How does a small protein grip a surface that is both greasy and acidic? At this site on a putative adenylate kinase from Methanobacteriales, hydrophobic side chains lie among aspartates and glutamates, and covering the former risks stripping water from the latter. All the structures and binding effects we discuss come from computation, not from laboratory measurement.

Here is the target: MILLITGTPGTGKSTVAAVLKNKIEAFLVGVNELVEDKHLYTGIDENRGYKIVDLDAMCLELNRVVETSKEGDVLIVEGHLSHYFEDGDLVVVLRAKPSVLRERLKTKGWADSKIQENIEAEAIDICTFESYEIHGDNVNEIDTSDLKPEEVADLIIDVITGKKRFPVGNVDFLEDISL

And here is our starting minibinder, 68 residues long: MTEREKLIAFFERLRDEYLAKKARYAAVLKANKGKFNKEVNAVNAMFKEAMHIISFAEGQIEQLRRQQ

Here is the predicted structure of the unmutated complex.
């Protein structure tokens, strides 16, 4: 089974994925680490200071990782761009209230302009729209604002086992920010 | 007006144009919250593109103002 965990930077993807990996003994691929290690980018955005990811190359490398997996394995693919991998069986979009996201990104030392950009993206559901375009009803939205990483991981296990579903469209942060 | 000042003015106009577009896209997204059809998805993508264009223009303005 291939599980994609995506969401705006600061929604807790890495922490949740690490907890989940240990709970269900899954294999974990971090997309950011894969992109860095394999040089899966076409350039650097000098104004914003981040790498322009080569999505085709990223997906090709993810396909290679999937080919090494065995029947019955759970593979977690975690990253802001993980939802661009079309062969995911389930997708979880982690969401966070703009106020919670701002606090988390400030604690990480991000510049105010970069924080604001990500808050706007979160408020208009960008990761959810992009995920739904590719994966349809396999997408689950989880609001992490008031949950510990362990609690989020338990909800994801309920999705994996079919005990719960979290369809898109039930998280609305538009009124939480000024646009 | 210097060439630097003309370039700054160009990027300020570009930024302002796309700020206005972004606001219109937000209004469409608000009116269609909970819908995930192709038309709404396209507006969401246009909002994202407007965000990138604004960020690029702001970066250019900052860089040009630092060149003294």
């Amino acid at each position: 089974m291939i599980l994609l965990i995506t969401g705006t930077p600061g929604t807790g993807k890495s922490t949740v994925a690490a907890v989940l990996k240990n709970k269900i003994e899954a294999f974990l691929v971090g997309v950011n680490e894969l992109v860095e290690d394999k040089h899966l980018y076409t350039g650097i955005d000098e104004n914003r200071g981040y790498k322009i990811v080569d999505l085709d190359a990223m997906c090709l490398e993810l396909n290679r990782v999937v080919e090494t997996s065995k029947e019955g394995d759970v593979l977690i693919v975690e990253g802001h761009l993980s939802h661009y991998f079309e062969d995911g069986d389930l997708v979880v979009v982690l969401r966070a209230k703009p106020s919670v996201l701002r606090e988390r990104l400030k604690t990480k030392g991000w510049a105010d302009s970069k924080i604001q950009e990500n808050i706007e993206a979160e408020a208009i559901d960008i990761c959810t729209f992009e995920s739904y375009e590719i994966h349809g009803d396999n997408v689950n939205e989880i609001d992490t604002s008031d949950l510990k990483p362990e609690e989020v991981a338990d909800l994801i296990i309920d999705v994996i086992t079919g005990k719960k579903r979290f369809p898109v469209g039930n998280v609305d942060f538009l009124e939480d920010i000024s646009l | 007006m210097t060439e630097r000042e003309k370039l700054i003015a160009f990027f300020e106009r570009l930024r302002d144009e796309y700020l206005a577009k972004k606001a219109r896209y937000a209004a469409v997204l608000k009116a269609n919250k909970g819908k995930f059809n192709k038309e709404v998805n396209a507006v969401n993508a246009m909002f994202k593109e407007a965000m990138h264009i604004i960020s690029f223009a702001e970066g250019q303005i900052e860089q040009l103002r630092r060149q003294q």

The binder meets the target with two helices and the loop between them. Each trial modifies the best design so far, which we call the template, and is judged against it.

## Trial 1: K22->T

We begin in helix 1 with K22->T, and predicted affinity is far lower. K22 forms a salt bridge with target E120, which a short, neutral threonine presumably cannot replace. The variant has no reliable pose, so we cannot inspect its contacts. The starting design remains the template.

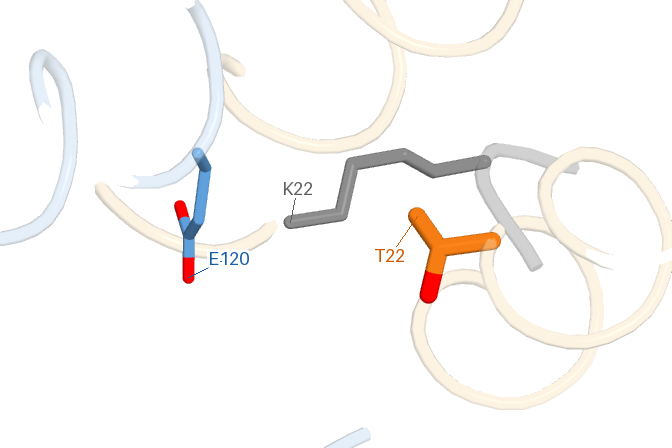
K22->T beside target E120, with the old side chain gray, the new one orange and target residues blue. Here and below, any dashes link polar atoms that lie close in one sampled model; the text counts only contacts that most of the models share.

## Trial 2: F36->E

In the loop, F36->E gives much lower predicted affinity. The template's ring rests against target T128, F129, Y132, V168 and G169. The variant cannot be placed with confidence, but a carboxylate seems a poor match for this largely nonpolar patch. We keep F36.

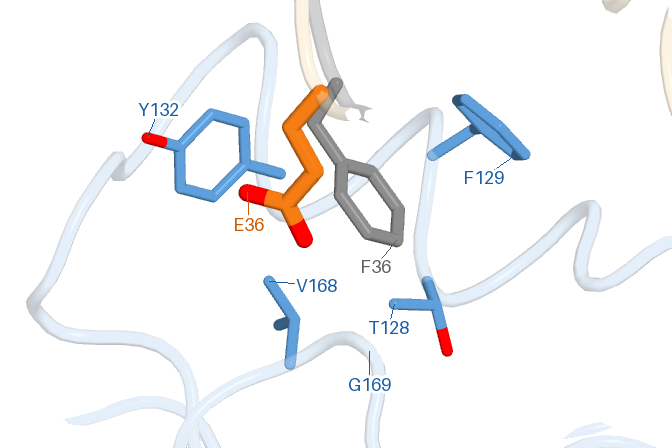
F36->E, laid onto the template's pose, with target T128, F129, Y132, V168 and G169.

## Trial 3: F36->D

With F36->D, predicted affinity is again far lower, and no dependable pose emerges. Aspartate brings the same charge on a shorter side chain, so it probably shares glutamate's difficulty in replacing the ring. The template stands.

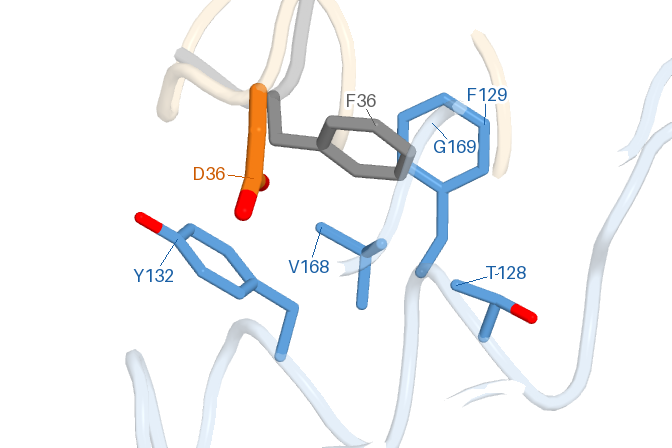
F36->D, superimposed on the template's pose, with target T128, F129, Y132, V168 and G169.

## Trial 4: N44->M and K48->E

Pairing N44->M with K48->E in helix 2 sends predicted affinity far lower. N44 hydrogen-bonds to the backbone of target I124 and touches target F129, while K48 lies against target I126 and forms a salt bridge with target E130. Methionine cannot donate that hydrogen bond, and glutamate may repel the acid. Without a trustworthy pose or separate substitutions, we cannot divide the blame. Neither is kept.

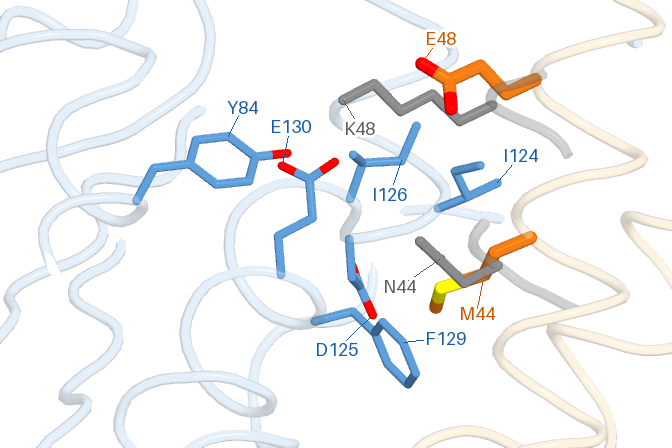
N44->M and K48->E with target Y84, I124, D125, I126, F129 and E130.

## Trial 5: L29->I and H52->Y

Next come L29->I in helix 1 and H52->Y in helix 2, and predicted affinity is much lower. L29 leans on target I124, whereas H52 only grazes target R48. Altered branching or a larger ring might disturb the fit, but the variant's placement is uncertain and the old contacts do not explain so large a loss. We discard both.

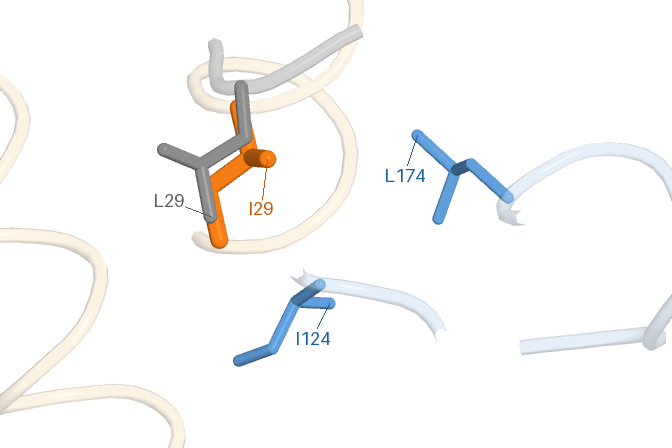
L29->I with target I124 and L174.

## Trial 6: A26->L and F47->Y

Combining A26->L in helix 1 with F47->Y in helix 2 gives higher predicted affinity. Y47 keeps the ring's contact with target I124 and adds packing and a hydrogen bond to target E120. Position 26 trades contact with target L179 for a light touch on target I124 and L174. Nearby, binder K33 replaces K30 against target L174, and binder L29 leaves target I124.

Tyrosine plausibly suits this boundary between greasy and acidic surface, though neither substitution is tested alone. Both enter the template.

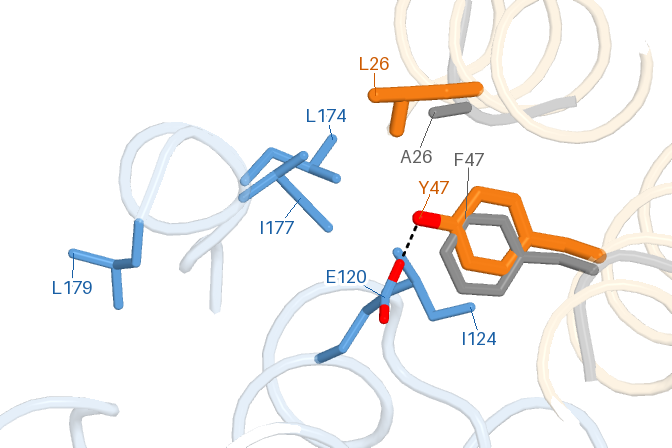
F47->Y and A26->L with target E120, I124, L174, I177 and L179.

## Trial 7: F36->S

Back in the loop, F36->S leaves predicted affinity far lower, with no credible pose. Serine is uncharged, so charge alone cannot account for the losses at this position. The likelier common cause is removal of the ring from the patch around target F129. F36 stays.

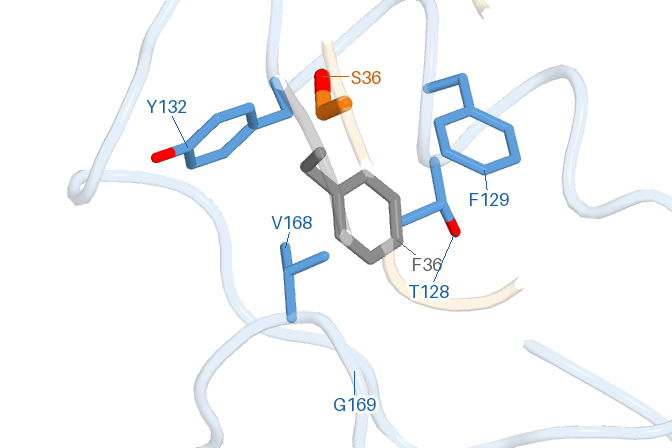
F36->S with target T128, F129, Y132, V168 and G169.

## Trial 8: N44->R

For N44->R in helix 2, predicted affinity is higher. Arginine preserves the hydrogen bond to the backbone of target I124 and the contact with target F129, and it also reaches target D125, forming a salt bridge that probably explains the gain. Elsewhere, binder L29 and K30 gain packing, while binder V40 and M51 lose some. We carry R44 forward.

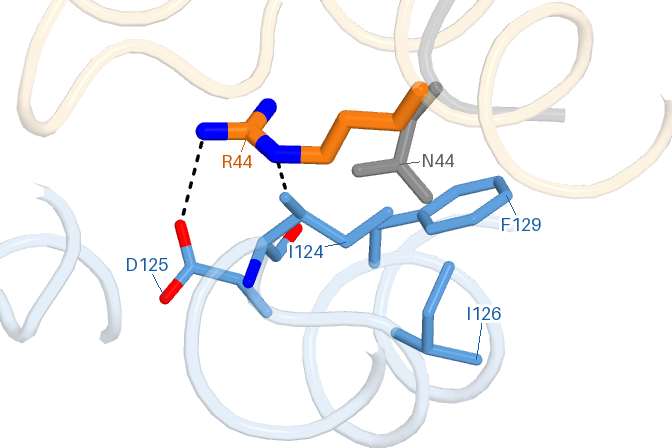
N44->R with target I124, D125, I126 and F129.

## Trial 9: K30->R and Q67->E

K30->R in helix 1 and Q67->E at the end of helix 2 together yield higher predicted affinity. The lysine already touches target L174 and pairs with target E175. Arginine retains both interactions, packs against that glutamate, and adds hydrogen bonds to the backbone of target L174 and I177.

Position 67 has no lasting target contact before or after, so arginine's extra hydrogen bonds are the likelier cause, although the pair is never separated. The template takes both.

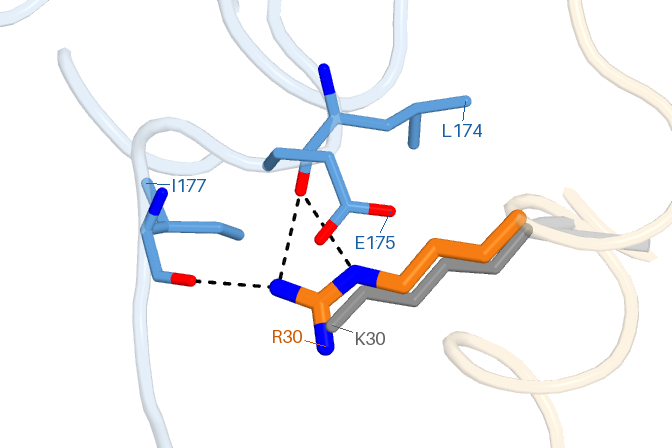
K30->R with target L174, E175 and I177.

## Trial 10: A23->V

With A23->V in helix 1, predicted affinity is essentially unchanged. Valine settles against target L179, which alanine only brushes. Binder K22 and L26 already touch that leucine, so perhaps further cover adds little. We retain A23.

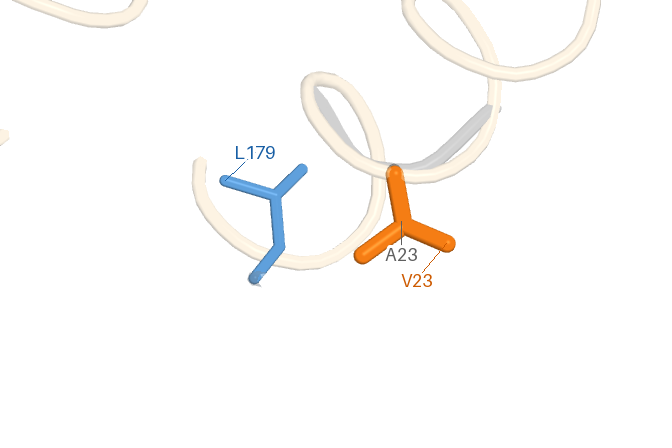
A23->V with target L179.

## Trial 11: F56->Q

F56->Q, in helix 2, leaves predicted affinity about the same. Either side chain merely skims target N47, suggesting that this peripheral ring contributes little. The template stays as it is.

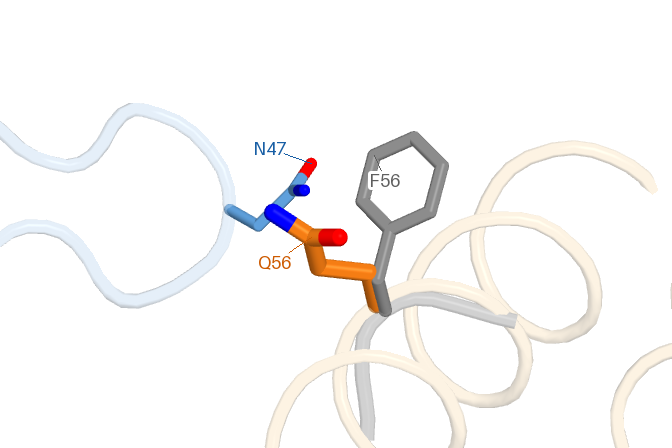
F56->Q with target N47.

## Trial 12: A23->V and R44->M

When A23->V is joined by R44->M, predicted affinity is far lower. Valine again meets target L179, and since it makes little difference alone, suspicion falls on methionine. M44 lies against target I124, I126 and F129 but loses both the backbone hydrogen bond and the salt bridge to target D125. Hydrophobic contact apparently cannot replace them, and we keep neither substitution.

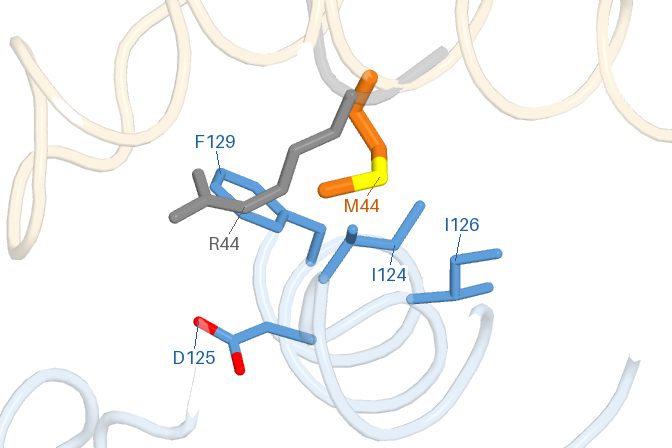
R44->M with target I124, D125, I126 and F129.

## Trial 13: R30->L and F36->T

R30->L with F36->T makes predicted affinity much lower. L30 still touches target L174 but gives up arginine's hydrogen bonds and salt bridge. T36 only grazes target V168, vacating the ring's patch, and binder K33 loses its salt bridge to target D172. The result fits the earlier losses at position 36, though both substitutions may contribute. Both are dropped.

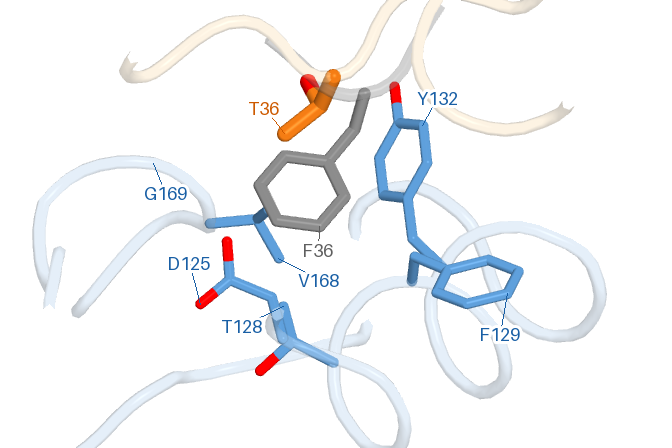
F36->T with target D125, T128, F129, Y132, V168 and G169.

## Trial 14: R30->V and K48->M

Now take R30->V and K48->M, for which predicted affinity is lower. V30 scarcely reaches target L174 and makes none of arginine's polar contacts. M48 nestles against target A121, I124 and I126 but forfeits the salt bridge to target E130. The added packing, and a new hydrogen bond from binder H52 to target E117, seem insufficient compensation. The template is unchanged.

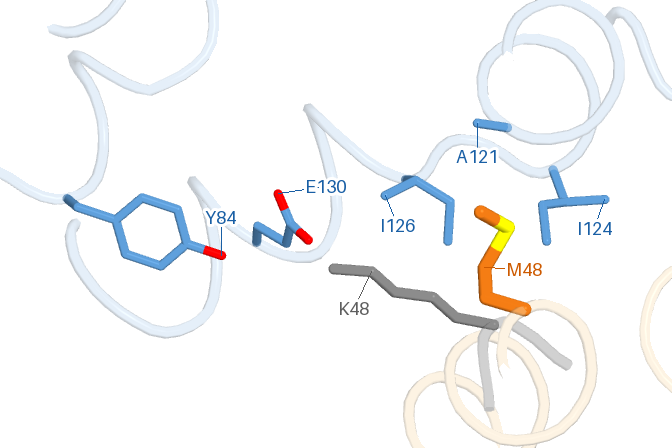
K48->M with target Y84, A121, I124, I126 and E130.

## Trial 15: L26->Y and Y47->I

The pair L26->Y and Y47->I comes out lower in predicted affinity. I47 still touches target I124, but the hydrogen bond to target E120 passes to Y26, which also packs more widely than leucine. Meanwhile, binder R30 loses its hydrogen bonds to the backbone of target L174 and I177. Perhaps the bulky ring displaces this neighbour one helical turn away, though removing Y47 may matter too. Neither is adopted.

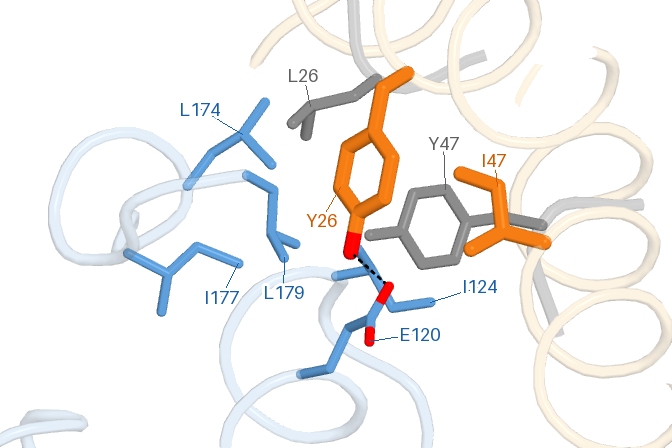
L26->Y and Y47->I with target E120, I124, L174, I177 and L179.

## Trial 16: K22->H and A23->L

In helix 1, K22->H and A23->L together give lower predicted affinity. H22 maintains contact with target L179, and L23 packs where alanine hardly reaches it, but the salt bridge to target E120 disappears. Histidine is shorter than lysine and mostly neutral, so, as with threonine, the missing charge pair is a reasonable suspect. We keep the template.

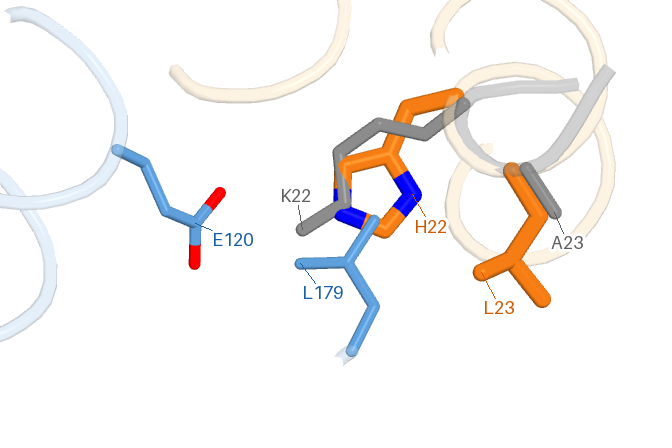
K22->H and A23->L with target E120 and L179.

## What this target wants

The best design is the one from trial 9, carrying A26->L, K30->R, N44->R, F47->Y and Q67->E. Its interface is confidently modelled, and its predicted affinity is far higher than at the start.

Its sequence is: MTEREKLIAFFERLRDEYLAKKARYLAVLRANKGKFNKEVNAVRAMYKEAMHIISFAEGQIEQLRREQ

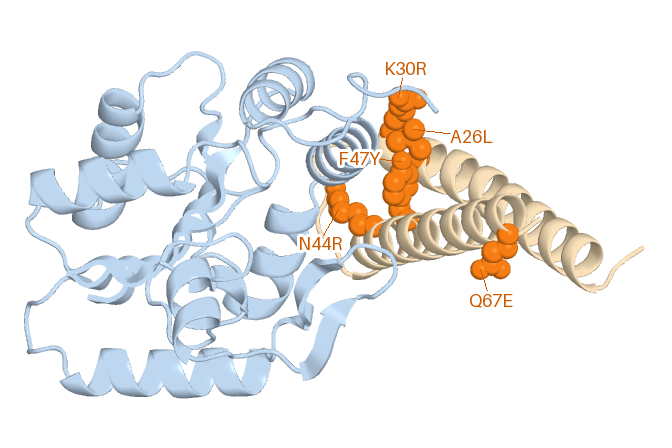
The final complex, with the target pale blue, the binder pale orange and side chains that differ from the start as orange spheres.

The predictions favor a hydrophobic anchor supported by long, positively charged side chains. The anchor is binder F36, on the patch around target F129, Y132 and V168. Binder K22, R30, R44 and K48 pair with target E120, E175, D125 and E130, respectively, and both arginines also hydrogen-bond to the target's backbone. Binder K33, never varied, adds salt bridges to target D172 and E175.

The favored design also has a tyrosine at 47, serving target I124 with its ring and target E120 with its hydroxyl, and leucines at 26 and 29 against nonpolar surface. Those choices, like the ones at 30 and 48, rest on paired substitutions and are less certain.

The predictions argue against small polar or acidic residues at 36, and offer no clear reward for extra bulk at 23. Above all, they disfavor exchanging salt bridges and backbone hydrogen bonds for more hydrophobic contact.